# Nanobody mutations at the interface with a DUF488 domain-containing protein

The target is a DUF488 domain-containing protein.

Target sequence: MLTLFTNRFQAFQCPQGVPVRITLGAPRFKLPYSLTHSVRELAPRRDYLSQPEPEFTTAYRADLDQLGPERIAARLRQITQAEGDHRLVLLCFEDLAKPGLWCHRRVFAAWWKDVTGDEVRELSPMDQQGTLI

Starting nanobody, numbered sequentially rather than by an antibody scheme: QVQLVESGGGLVQAGGSLRLSCAASGSDSNLAEMGWYRQAPGKQRELVAAIDMGGTIDYGDFVKGRFTISRGNAKNTVYLQMNSLSVEDTAVYYCAALLLDGDNNLKLYWGQGTQVTVSS

Here is the predicted structure of the unmutated complex.
Amino acid sequence: MLTLFTNRFQAFQCPQGVPVRITLGAPRFKLPYSLTHSVRELAPRRDYLSQPEPEFTTAYRADLDQLGPERIAARLRQITQAEGDHRLVLLCFEDLAKPGLWCHRRVFAAWWKDVTGDEVRELSPMDQQGTLI
Amino acid sequence: QVQLVESGGGLVQAGGSLRLSCAASGSDSNLAEMGWYRQAPGKQRELVAAIDMGGTIDYGDFVKGRFTISRGNAKNTVYLQMNSLSVEDTAVYYCAALLLDGDNNLKLYWGQGTQVTVSS
Repeated sequence: MLTLFTNRFQAFQCPQGVPVRITLGAPRFKLPYSLTHSVRELAPRRDYLSQPEPEFTTAYRADLDQLGPERIAARLRQITQAEGDHRLVLLCFEDLAKPGLWCHRRVFAAWWKDVTGDEVRELSPMDQQGTLI
Repeated sequence: QVQLVESGGGLVQAGGSLRLSCAASGSDSNLAEMGWYRQAPGKQRELVAAIDMGGTIDYGDFVKGRFTISRGNAKNTVYLQMNSLSVEDTAVYYCAALLLDGDNNLKLYWGQGTQVTVSS
């Protein structure tokens, strides 16, 4: 079983699941949790990183289409098996609560829903207080 | 404002080695990655190597173990050791830094570039 969420590095808390980095680069700032998993296949490529949102989205979705949902799920299940927890929280830097901001984790969530039918929910501060099921 | 200062480029015979250096100034807590790109005439700029602040390294496919990226003792310095150079490695090599801007978006910043020319 595989259950996916998204969040940002600064907001993640251990009760939410297993933290998984999906970014280029790593946070230099200290984290109050261990971040040992990275899925580089879900990070954008550097050649379109600076493109406007529509062009970035098109290129990133093409990369995801190239991988396909079965290969991505298999890679993610390696983590769930290693940790004994089926809940993975995909982490990026951006604070999506700010108006007008966007991040590839939102594009991934939409793509995953389109190709698998499964939701990928962006976690909120209320989810951090143990209200997750 | 970040500044990237490259050094170590030049002319080298095929089979030879060069070591490139880059120092970043004007940034600290918002630095996420440093690396090297290259651009040959008429070609797109391509990743050579990158190292993030957690120590994860990424190489371009063409590197095939010939180049090694490392960080210096100073946190904001990176090196590129380039061995077994061939004519195909002739390009301008750019230092690059991936930094968080004021909105926590990752942005890629470039140095001026240093020429590497490999002669047969």

All structures and effects on binding described here are computed predictions, not laboratory measurements.

## CDR1 and the target loop from Gly25 to Phe29

The A32K mutant ranks lower than its parent, the starting nanobody. Ala32 in CDR1 lies against target Gly25, and its main chain forms a hydrogen bond with that of target Ala26. With lysine here, the model cannot place the nanobody with confidence. Such a close approach of the backbones probably leaves little room for a long, charged side chain, and the parent keeps alanine.

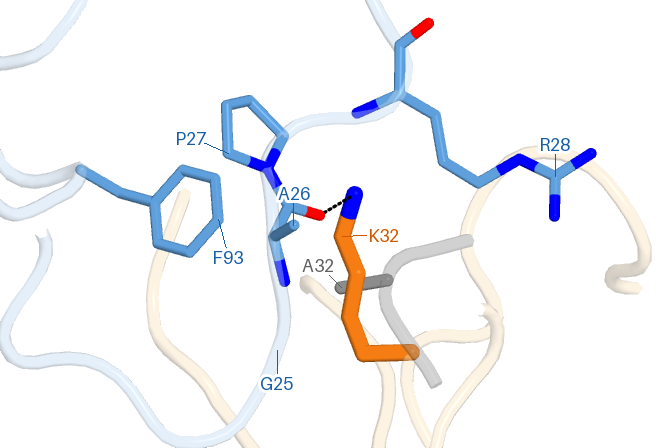
A32K beside target Gly25, Ala26, Pro27, Arg28 and Phe93, with the old side chain in gray, the new one in orange and target residues in blue. In every panel, a dashed line is a polar contact in that particular model; the text goes by what most predictions agree on, which may be fewer bonds.

S29T, also in CDR1, is predicted to be harmless but brings no gain. Ser29 only grazes target Arg28, and threonine, with its extra methyl group, sits just as loosely beside target Arg28 and Phe29. Elsewhere, binder Thr56 settles against target Arg40, while binder Asp28 loses a backbone hydrogen bond with target Arg28. Position 29 appears peripheral, and the mutation is not carried forward.

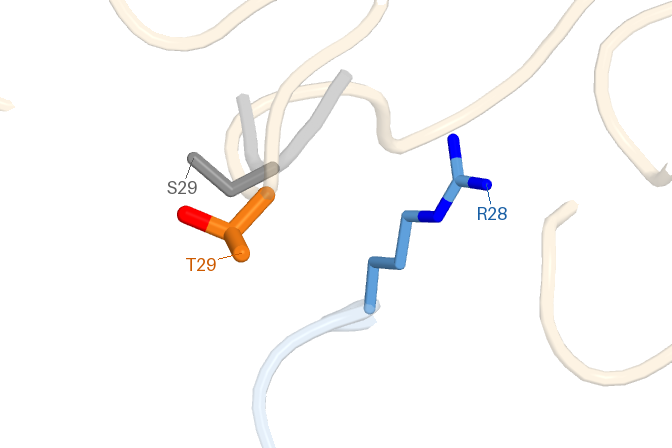
S29T shown with target Arg28.

## CDR2 and the target arginines

G54D is predicted to impair binding. Gly54 in CDR2 makes only glancing contact with target Ala26, and the mutant yields no reliable complex to inspect. An aspartate might seem suited to the nearby target Arg21, but glycine fits tight spaces and allows backbone angles that other residues adopt with difficulty. Either property may matter here, and Gly54 stays.

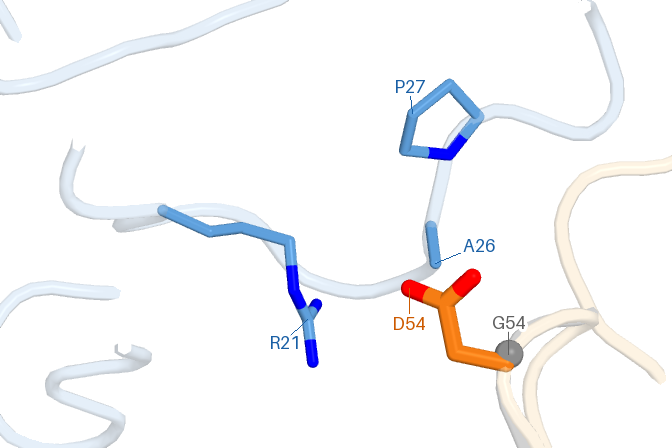
G54D, overlaid on the parent's pose, with target Arg21, Ala26 and Pro27.

The D58S mutant is less likely to bind, by the model. Asp58 in CDR2 forms salt bridges with target Arg40, in a helix, and target Arg46, in a loop. Serine is shorter and neutral, so it cannot replace these charge pairs. Their loss plausibly explains why the mutant has no well-defined binding mode, and the aspartate is retained.

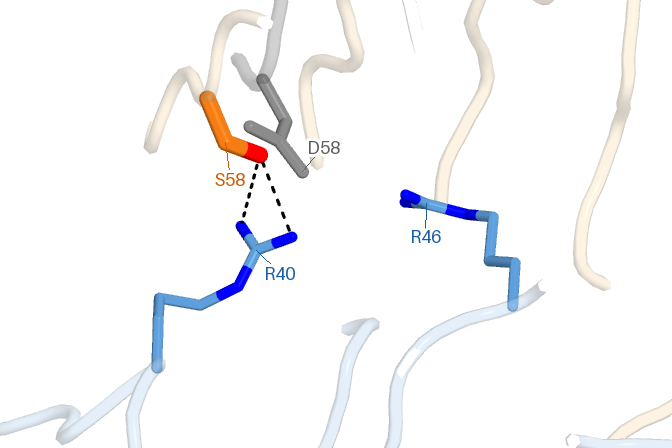
D58S shown with target Arg40 and Arg46.

T56I in CDR2 is predicted to improve binding. Thr56 lies at the edge of contact with target Arg21 and Arg40, whereas isoleucine packs against Arg40. Arginine has a nonpolar stem beneath its charged tip, which may suit the larger hydrophobic side chain. Binder Met53 also gains contact with target Ala26, and binder Asn104 with target Phe93. This mutant becomes the parent.

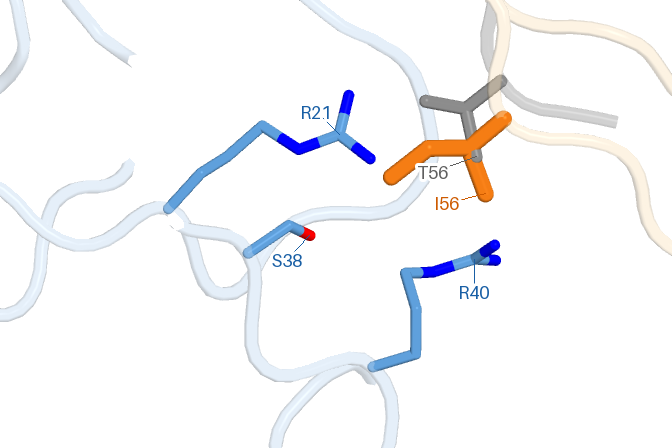
T56I shown with target Arg21, Ser38 and Arg40.

## CDR1 positions 31 and 32

L31K produces a large predicted loss. In the parent, Leu31 only brushes target Ala26 and Arg28, yet the lysine mutant cannot be docked with any certainty. Such light contacts do not account for the size of the effect. A positive charge near target Arg28 may be unfavorable, or leucine may help to hold CDR1 in shape. The mutation is dropped.

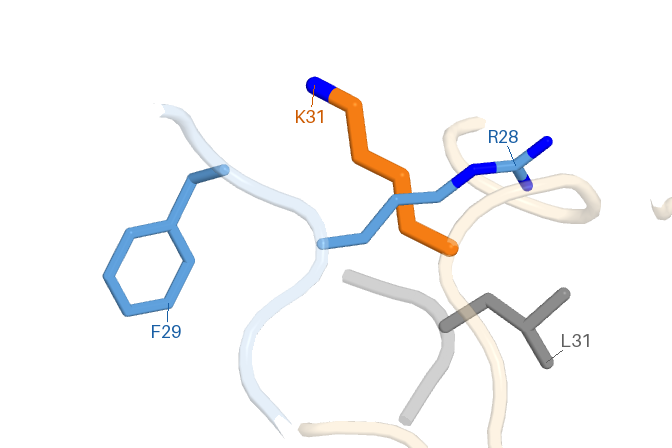
L31K, overlaid on the parent's pose, with target Arg28 and Phe29.

A32T is predicted to be helpful. Threonine preserves alanine's contact with target Gly25 and the main-chain hydrogen bond with target Ala26, and it adds packing against target Ala26 and Phe93. Its short, branched side chain seems to fill space that alanine leaves empty, without needing the room that lysine would. The parent now carries A32T/T56I.

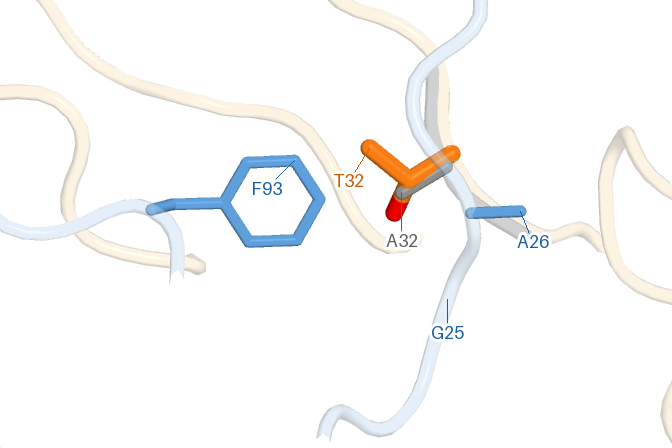
A32T shown with target Gly25, Ala26 and Phe93.

The L31P mutant ranks far lower than this new parent. Here Leu31 rests against target Arg28, and replacing it with proline leaves the position of the nanobody unresolved. Proline restricts the backbone and might disturb the hydrogen bond made by neighboring Thr32. Since lysine and proline both fare badly, the loss of leucine's hydrophobic bulk may be the common cause. Leu31 is kept.

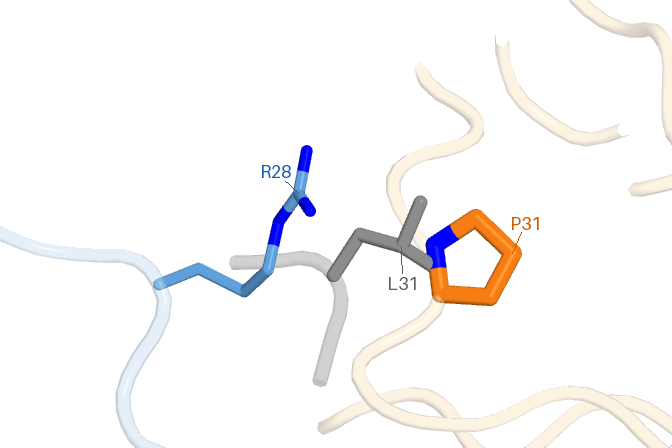
L31P shown with target Arg28.

## CDR3 and target Trp102

N105R gives a predicted gain. Asn105 in CDR3 scarcely reaches target Glu94 and Leu101. Arginine lies against target Trp102 and forms a hydrogen bond with its backbone. The longer side chain probably spans a gap that asparagine cannot, supplying both a packing surface and a hydrogen-bond donor. The mutation is carried forward, making A32T/T56I/N105R the parent.

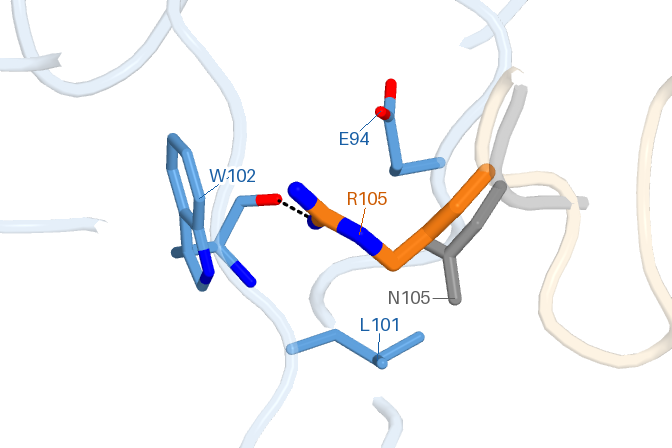
N105R shown with target Glu94, Leu101 and Trp102.

## The surfaces around target Arg46 and Phe93

A50E in CDR2 is predicted to be harmful. Ala50 makes marginal contact with target Arg46, whereas glutamate forms salt bridges with both Arg40 and Arg46. Binder Glu33 gains a hydrogen bond to the backbone of target Gly25, binder Tyr37 gains one to target Arg46, and binder Leu98 meets target Leu24.

These additions displace existing interactions: target Arg46 loses its packing with binder Leu47 and its salt bridge with binder Asp58, and target Arg40 parts from binder Ile56. The glutamate appears to compete for arginines that are already well engaged, and it is not adopted.

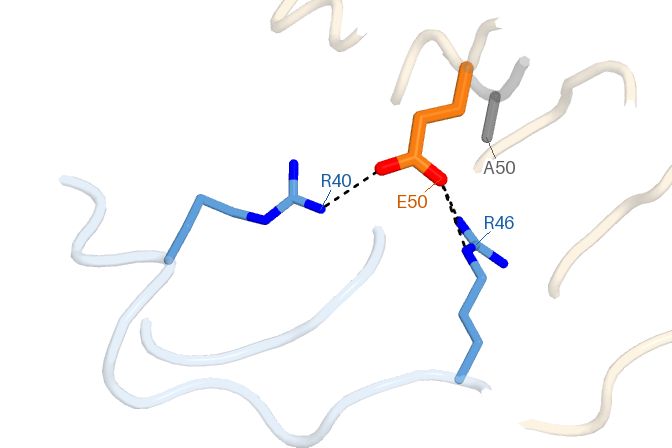
A50E shown with target Arg40 and Arg46.

N104D in CDR3 leaves the ranking essentially unchanged. Like asparagine, aspartate packs against target Phe93, and it adds a salt bridge with target Arg8. Binder Arg105 also comes to rest on target Glu94. The new charge pair may only repay the cost of removing water from the charged groups, as is common at protein surfaces. The parent keeps Asn104.

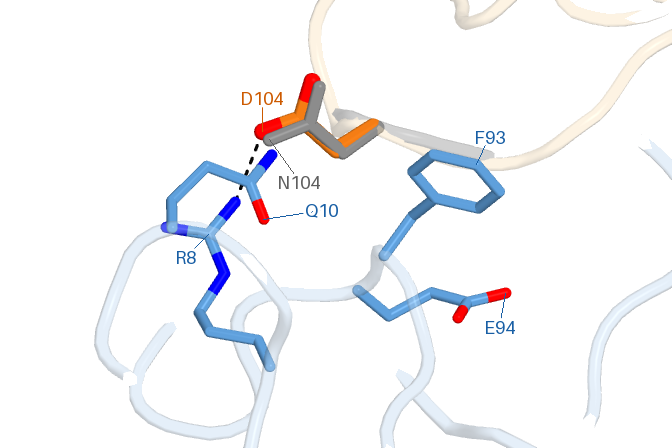
N104D shown with target Arg8, Gln10, Phe93 and Glu94.

With T32Q in CDR1, the nanobody is much less likely to bind, by the model. Glutamine still touches target Gly25 and forms a hydrogen bond to the backbone of target Ala26. However, the direct bond between the main chains is gone, as is threonine's packing against target Ala26 and Phe93. Binder Asp52 also loses contact with target Gly25 and Ala26, and binder Leu47 with target Arg46.

A new backbone hydrogen bond from binder Leu31 to target Arg28 and packing of binder Leu98 against target Leu24 do not compensate. Together with A32K, this suggests that a long side chain at position 32 spoils the close fit to the target loop. Thr32 remains.

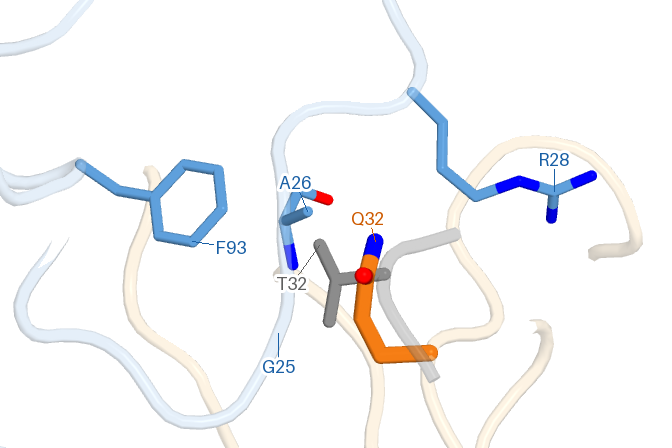
T32Q shown with target Gly25, Ala26, Arg28 and Phe93.

N104Y ranks about level with the parent. Tyrosine lies against target Phe93, as asparagine does, and its aromatic ring finds no additional partner. An amide, an acid and an aromatic residue all fare alike, which suggests that this CDR3 position has spare room and little chemical preference. The parent is unchanged.

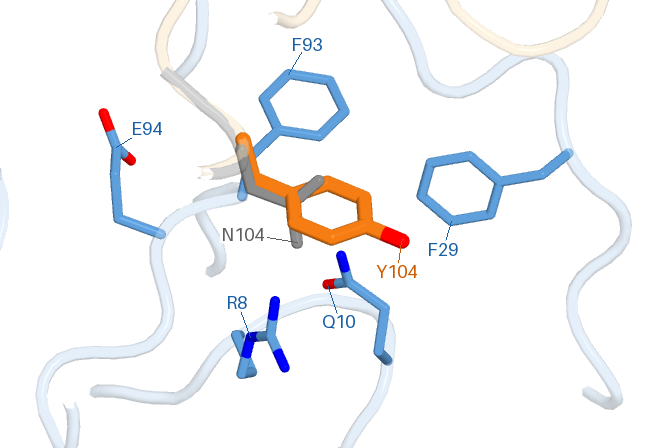
N104Y shown with target Arg8, Gln10, Phe29, Phe93 and Glu94.

L106V in CDR3 is predicted to impair binding. Leu106 contacts both Leu24 and Phe93 of the target, whereas the shorter valine reaches only Phe93. Both side chains are hydrophobic, so the likely difference is the length needed to cover this nonpolar patch. Leucine is retained.

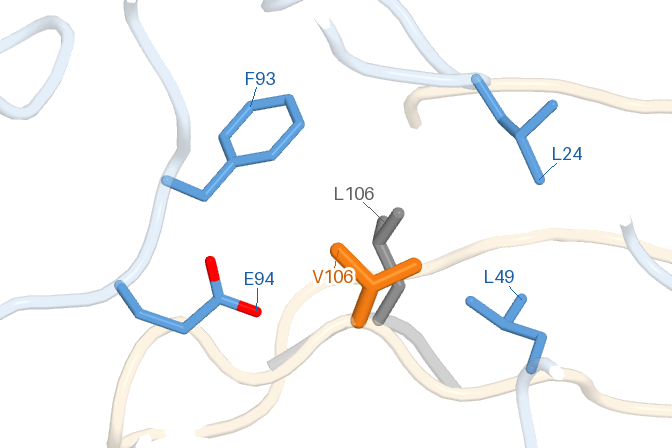
L106V shown with target Leu24, Leu49, Phe93 and Glu94.

The A50L mutant ranks lower than the parent. Leucine at this CDR2 position packs against target Arg46, which alanine only skims, and binder Leu98 gains contact with target Leu24. As in A50E, however, Leu47 of the nanobody framework loses its contact with Arg46. A charged and a nonpolar replacement thus share a defect, pointing to size as the probable cause. Ala50 is kept.

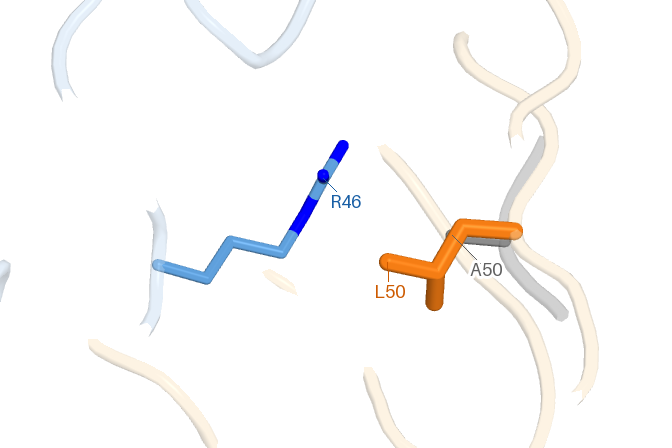
A50L shown with target Arg46.

## The interface as a whole

The best design of the series is A32T/T56I/N105R. It ranks far higher than the starting nanobody, and its interface is predicted with confidence.

Final sequence: QVQLVESGGGLVQAGGSLRLSCAASGSDSNLTEMGWYRQAPGKQRELVAAIDMGGIIDYGDFVKGRFTISRGNAKNTVYLQMNSLSVEDTAVYYCAALLLDGDNRLKLYWGQGTQVTVSS

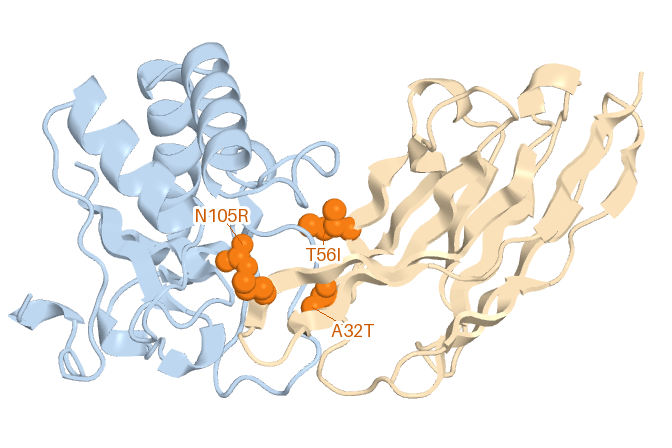
The whole final complex, with the target in pale blue, the binder in pale orange and the side chains changed by A32T/T56I/N105R as orange spheres.

Along the target loop from Gly25 to Arg28, the predictions favor a close backbone fit. Binder position 32 needs a compact side chain that preserves the main-chain hydrogen bond to target Ala26, with threonine preferred over alanine. Binder Asp52 and Met53 pack against the same loop, and framework Asn76 forms a hydrogen bond with target Arg28, although these residues are not varied here.

At the target arginines, the favored design combines acidic partners with nonpolar packing. Binder Asp58 pairs with target Arg40 and Arg46, binder Glu33 with Arg46, and binder Asp52 with Arg21, while binder Ile56 and Leu47 rest against Arg40 and Arg46, respectively. In CDR3, the predictions favor reach: leucine at 106 to span target Leu24 and Phe93, and arginine at 105 to engage target Trp102. Binder positions 29 and 104 tolerate the replacements tried.

The predictions argue against long side chains at binder position 32, larger residues in place of Ala50, removal of the charge at 58 and shortening of Leu106. They also disfavor lysine or proline at 31 and aspartate at 54. An extra salt bridge is not enough to improve the predicted binding, so each new contact is best weighed against the interactions it displaces.